Engineer: The target is an I78 family peptidase inhibitor from Sphingomonas: MLWLLVLAAMPQEEVGPQEDAGVCAAGQAEVLVGERYRRGVPTRAKRLSGARTVRVMWPGQMVTMDFREDRINVRVDYRRRIVAVRCG

The starting nanobody, numbered sequentially along its chain, is: QVQLQESGGGSVQAGGSLRLSCVASGSSISDYDMDWYRQAPGKQRELVAGILTSGRTLYGDFVKGRFTISRDNAKNTVYLQMDSLKPEDTAVYYCAADDPLYDDDPGLYWGHGTQVTVSS

Backbone model:
């Protein structure tokens, strides 16, 4: 209902992508789709997306239906393949 | 534990080419996703290119087809071929190894960096 246009300022000067970043951008992390899930995937997904947090969604797992701008979601199928990588 | 050493940096005129190499020791690079990052003075470090253990590659948006990452597992070496260089590509370039099997405090293993300077 309201339109609040805030011109966000500039990117910050940081040492690493996972420190102060928080806004998730899935683009580069989409390379993981089709790969086999391994223990390091959550950290890789956070690093590639800039997300502050990660949620791994296994088959049959109940998850909240909320949207988080700072979260990358990694969906895994029962064959342990990554089938989707999406911000939210 | 993997140790990384970059080489191949230097000065080149705009439009030129350089090939960076990253030689690994202590572990086989076949076990790692391998990345190139860069950092210019006063700028955030940014992903340039990555190559997964599967061989799939990714590139930062600014690359626009000018750079190519590759790996040679037999030489335990990752390369970054950099063509059509621009002054804005001037930075220290770092090789990084990301162990997909570590999960309790996984991080990147970093090289020491190699300077690339592109003059107009």

Analyst: All structures and effects on binding here are computed predictions, not laboratory measurements.

Engineer: Take P to A at position 100, in CDR3. The proline rests on target R38 and makes backbone hydrogen bonds with R39 and G40. Is affinity likely to rise or fall?

Analyst: It is predicted to rise, making this the current lead. Alanine keeps the R38 and G40 contacts, though not the R39 bond. Binder D33 gains a salt bridge to target R38, while binder R56 stops packing against target E35. A small, less constrained residue may let the loop settle better.

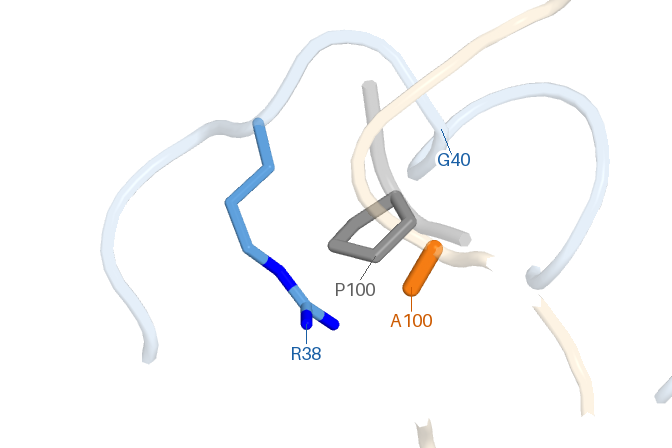
P to A at position 100 beside target R38 and G40, with the old side chain gray, the new one orange and target residues blue. In every panel, a dashed line is a polar contact in that particular model; only those that persist from model to model count as bonds in the text.

Engineer: What is the effect of L to I at position 108, where the CDR3 leucine lies against target R47?

Analyst: Predicted affinity shows no discernible change, so the current lead stays. Isoleucine makes no lasting contact, suggesting that leucine's contributes little.

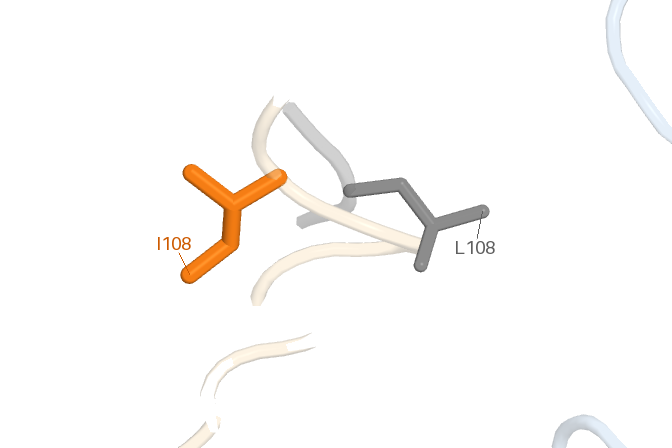
L to I at position 108, with no target residue near enough to draw.

Engineer: In CDR2, try R to M at position 56 and Y to L at 59. Arginine packs against target V31, bonds to the V31 and V33 backbone and pairs with E35. Tyrosine grazes Q28. How does complex formation fare?

Analyst: It is predicted to be strongly disfavoured, with no reliable binding arrangement. Methionine cannot replace arginine's hydrogen bonds or charge, although the edit at 59 may also matter.

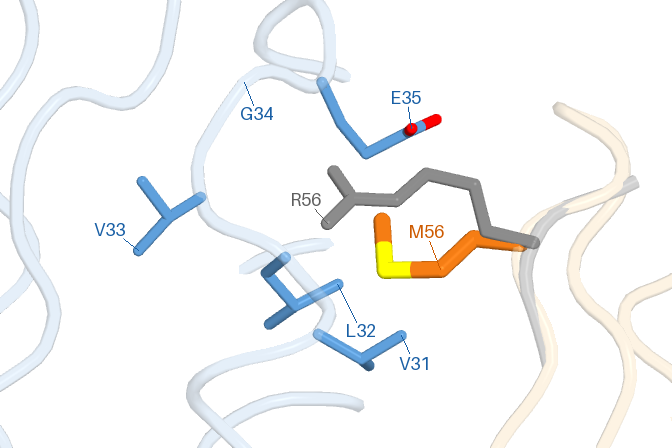
R to M at position 56, overlaid on the earlier pose near target V31, V33 and E35.

Engineer: What about A to W at position 100, where alanine touches target R38 and bonds to G40?

Analyst: A large loss of affinity is likely, and the binder cannot be placed with confidence. Tryptophan is probably too bulky where the two backbones come so close.

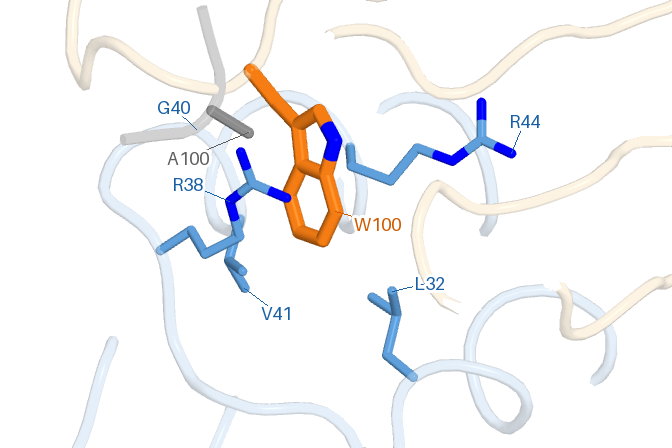
A to W at position 100, near target R38, G40 and R44.

Engineer: Consider D to E at position 33, Y to S at 59 and Y to H at 102. The CDR1 aspartate pairs with target R38 and R44. The tyrosines only brush the target, 59 at Q28 and 102 at R39 and G40.

Analyst: Predicted affinity decreases sharply, leaving the docking uncertain. Glutamate's extra length may misplace the charge between the arginines, but either tyrosine edit could contribute.

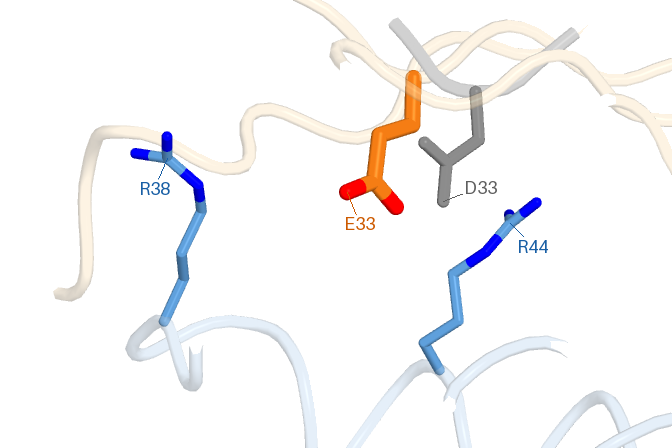
D to E at position 33, with target R38 and R44.

Engineer: In CDR3, take L to I at position 101, D to E at 103 and L to Y at 108. The first two skim target R39 and G40, with 103 also near P42 and T43. Leucine 108 rests on R47.

Analyst: Complex formation is predicted to be favoured, and all three enter the current lead. The binder shifts, with E103 packing against target R39 and Y108 against G16 and R47, while I101 stays peripheral. Longer reach may help, though no edit can be credited alone.

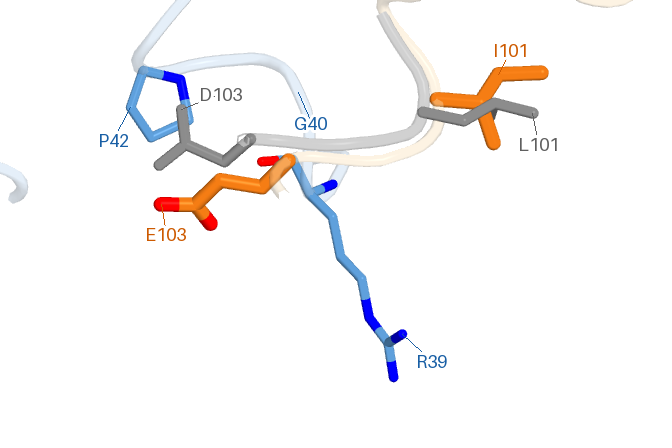
D to E at position 103 and L to I at 101, near target R39, G40 and P42.

Engineer: Does D to E at position 105 gain or lose affinity? This CDR3 aspartate has no stable target contact.

Analyst: Likely neither, so the current lead stands. Glutamate finds no steady partner either.

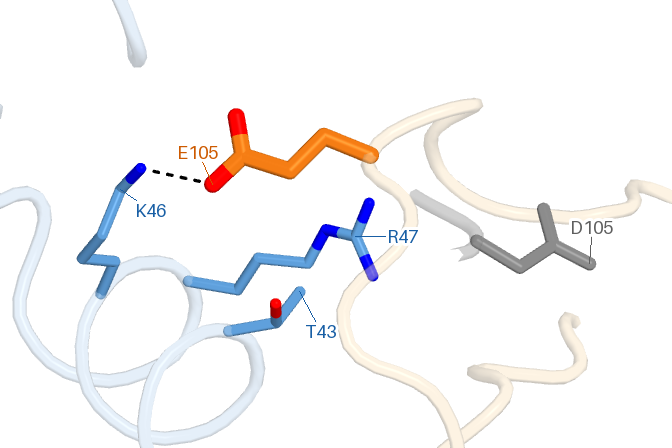
D to E at position 105, near target T43, K46 and R47.

Engineer: Evaluate R to K at position 56, D to E at 98 and P to T at 106. Arginine contacts target V31, V33 and E35. In CDR3, aspartate pairs with R44 and R47, and proline grazes R47.

Analyst: Predicted affinity increases, and this becomes the current lead. K56 keeps the backbone bonds to target V31 and V33 but gives up E35, so that salt bridge seems dispensable. E98 keeps both salt bridges and adds packing against target T43, a possible source of the shared gain. T106 has no steady contact.

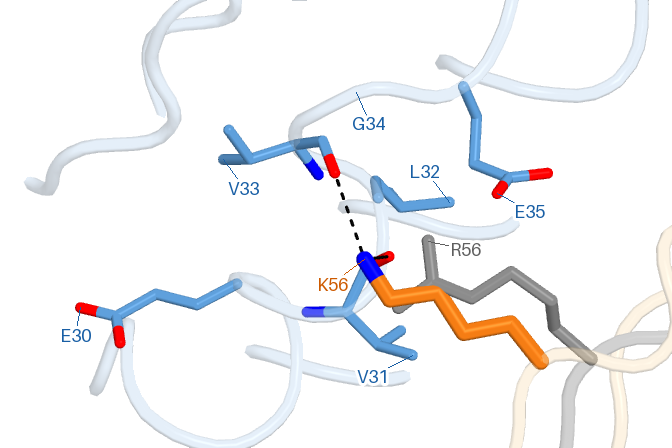
R to K at position 56, beside target V31, V33 and E35.

Engineer: What happens with D to F at position 33, T to I at 57 and Y to E at 108? Aspartate bridges target R38 and R44, the CDR2 threonine brushes V31, and tyrosine lies against R47.

Analyst: Complex formation is predicted to be heavily disfavoured. The binder moves, and F33 touches target R44 but forms neither salt bridge. I57 remains marginal. E108 gains a salt bridge to target R47 and binder L52 reaches target L32, yet these apparently cannot compensate.

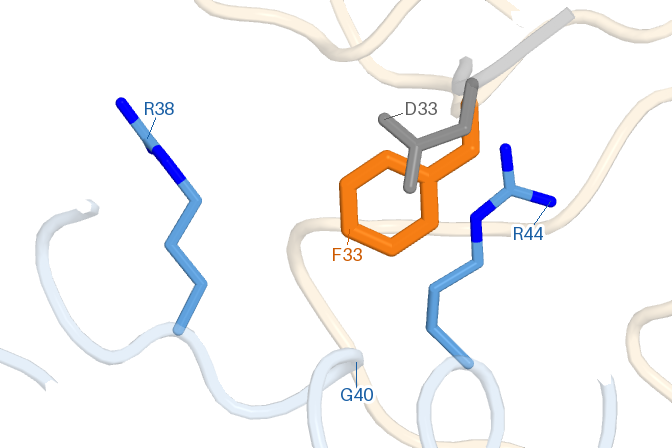
D to F at position 33, with target R38, G40 and R44.

Engineer: Now L to T at position 52 and Y to F at 108. The CDR2 leucine sits against target V31 and E35, and tyrosine against R47.

Analyst: The design is likely to lose much affinity. Both replacements keep those partners, but the binder shifts and its A100 loses the backbone bond to target G40. Threonine may fill leucine's greasy niche poorly, or the tyrosine hydroxyl may matter.

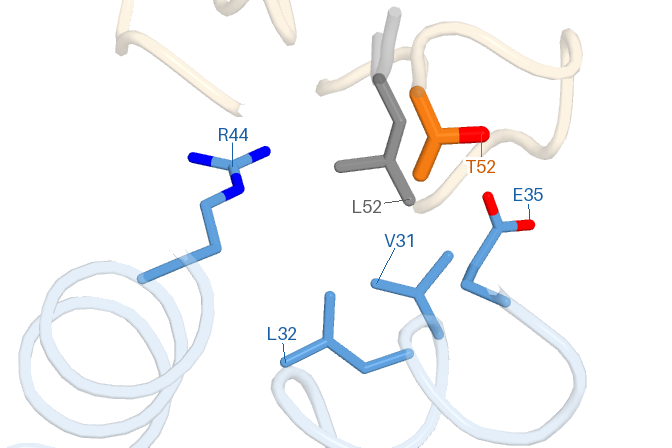
L to T at position 52, among target V31, L32, E35 and R44.

Engineer: What does I to V at position 101 do? Isoleucine just skirts target R39 and G40.

Analyst: It has no discernible effect on predicted affinity, and isoleucine stays. Valine only brushes R39, consistent with a peripheral position.

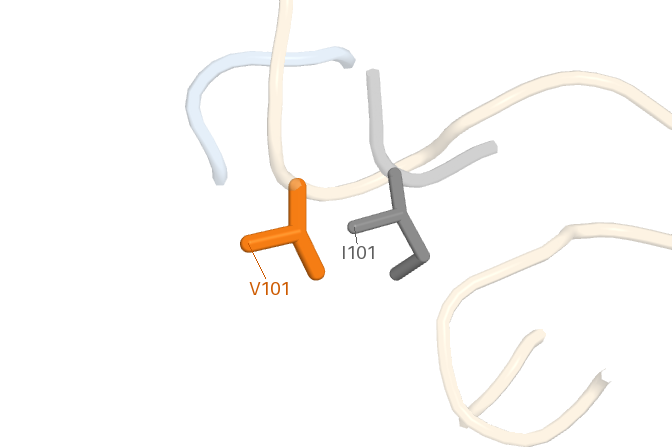
I to V at position 101, with no target residue within drawing range.

Engineer: Predict the outcome of L to F at position 52, which contacts target V31 and E35, with Y to R at 108, which contacts R47.

Analyst: Complex formation is predicted to suffer badly, and no dependable pose emerges. Phenylalanine may crowd the site, and arginine would put positive charge beside target R47.

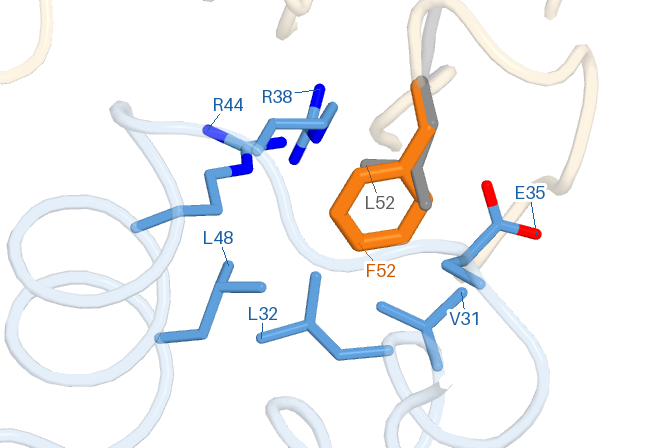
L to F at position 52, overlaid on the earlier pose near target V31, L32 and E35.

Engineer: Take D to Y at position 35, E to W at 98 and Y to W at 102. The CDR1 aspartate pairs with target R44, and glutamate with R44 and R47. Tyrosine has no lasting contact.

Analyst: A steep loss of affinity is likely, with no trustworthy placement. Replacing both acids with bulky rings plausibly leaves the target's arginines short of partners.

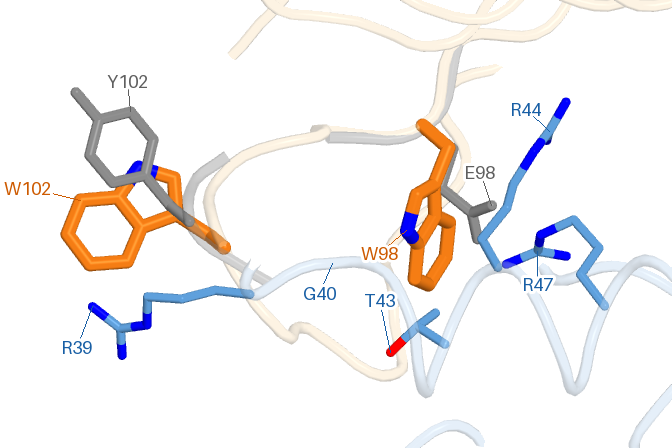
E to W at position 98 and Y to W at 102, overlaid on the earlier pose near target G40, R44 and R47.

Engineer: In CDR2, evaluate S to T at position 54 and Y to K at 59. Serine hydrogen-bonds to target E35, and tyrosine lightly touches Q28.

Analyst: Predicted affinity decreases. Threonine keeps the bond and adds packing against E35, while lysine still grazes Q28. The binder shifts, bringing its L52 against target L32. These contacts do not explain the loss.

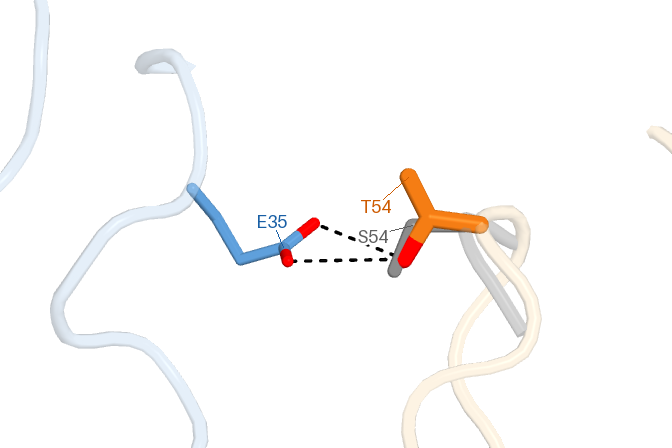
S to T at position 54, beside target E35.

Engineer: How about Y to F at position 32, in CDR1, with D to E at 105? Tyrosine has no steady contact, and aspartate brushes target T43.

Analyst: Complex formation is predicted to be favoured, so both join the current lead. Neither new residue holds a contact, leaving the gain unexplained. The edit at 105 was neutral alone, which hints at position 32, but that was in an earlier design.

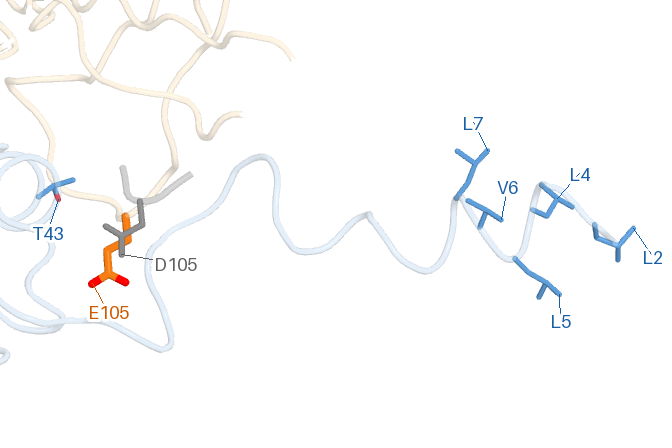
D to E at position 105, with target T43, L2 and L4 to L7.

Engineer: Try L to K at position 52, Y to L at 102 and Y to H at 108. Leucine contacts target V31 and E35, and tyrosine 102 skims G40. Tyrosine 108 rests on R47 and hydrogen-bonds to R44.

Analyst: Affinity is likely to fall a long way, and the docking is unresolved. Lysine brings charge against a hydrophobic patch, and histidine may not reach R44. Their separate costs are unknown.

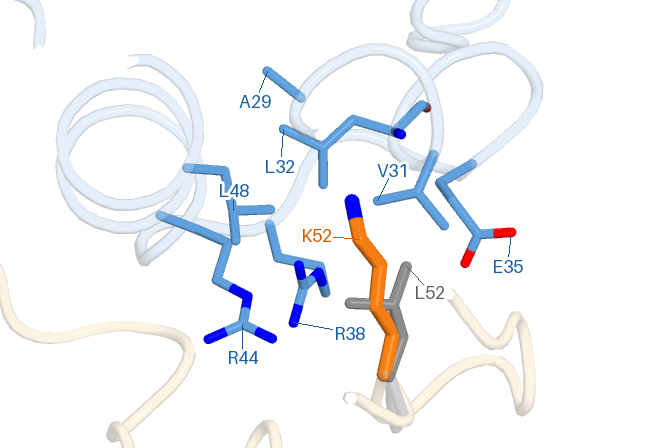
L to K at position 52, overlaid on the earlier pose near target V31, L32 and E35.

Engineer: Evaluate D to N at position 35, D to Y at 99 and A to H at 100. Aspartate 35 pairs with target R44, aspartate 99 grazes G40, and alanine contacts R38 and G40.

Analyst: Predicted affinity drops greatly, without a convincing complex. Asparagine removes a charge facing R44, and histidine may crowd position 100, as tryptophan seemed to.

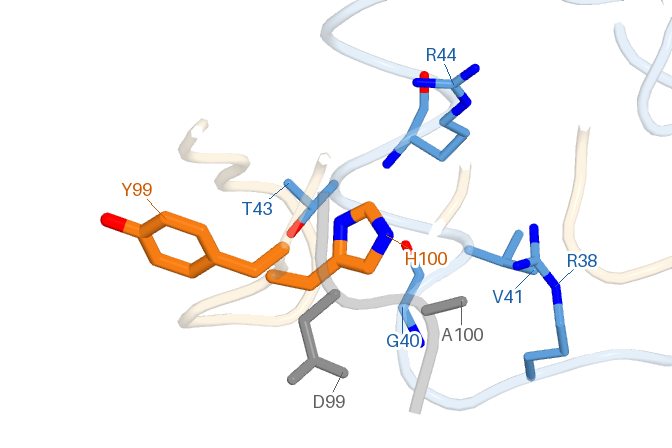
A to H at position 100 and D to Y at 99, overlaid on the earlier pose near target R38, G40 and R44.

Engineer: What follows from D to W at position 35, L to F at 52 and L to I at 58? Aspartate pairs with target R44, leucine 52 contacts V31 and E35, and leucine 58, also in CDR2, lies against Q28, V31 and L48.

Analyst: Complex formation is predicted to be strongly disfavoured, with no settled pose. The edits remove a salt bridge and reshape the hydrophobic contact, and either could be responsible.

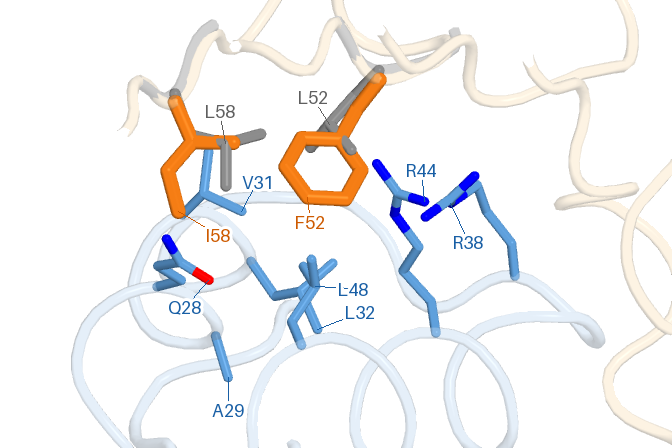
L to I at position 58 and L to F at 52, overlaid on the earlier pose near target Q28, V31 and L48.

Engineer: Does T to I at position 57 alone gain or lose affinity? Threonine only brushes target V31.

Analyst: A large loss is likely, and the binder has no reliable placement. So slight a contact cannot explain that, but threonine may support the shape of CDR2. This edit could also account for the earlier loss when it accompanied those at 33 and 108.

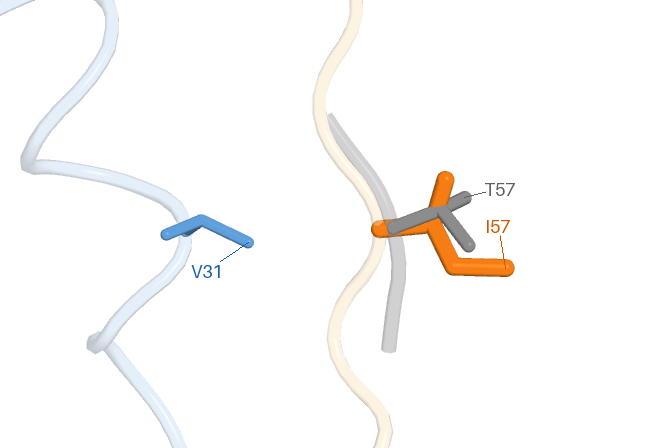
T to I at position 57, overlaid on the earlier pose beside target V31.

Engineer: Which design is best overall?

Analyst: The current lead, with F32, K56, E98, A100, I101, E103, E105, T106 and Y108. It is predicted to bind far better than the start, through a confidently modelled interface: QVQLQESGGGSVQAGGSLRLSCVASGSSISDFDMDWYRQAPGKQRELVAGILTSGKTLYGDFVKGRFTISRDNAKNTVYLQMDSLKPEDTAVYYCAAEDAIYEDETGYYWGHGTQVTVSS

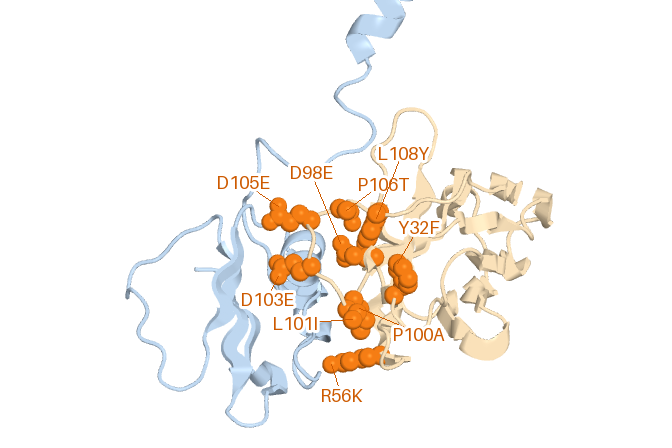
The final complex, with the target pale blue, the binder pale orange and the changed side chains as orange spheres.

Engineer: What does this target want from a binder?

Analyst: The predictions favour acids facing its arginines: binder D33 against target R38 and R44, D35 against R44, and E98 against R44 and R47. Binder Y108 adds a hydrogen bond to target R44 and packing on R47, and E103 rests on target P42. Position 100 suits a small residue that lets the backbone meet target G40.

In CDR2, they favour leucines at 52 and 58 around target V31, serine at 54 for target E35, and lysine or arginine at 56 for the target backbone at V31 and V33.

They argue against bulk at 100 and isoleucine at 57. Designs replacing binder D33, D35, L52 or Y59 also fare worse, though always with other edits present. Conservative swaps at 101 and 105 appear tolerated.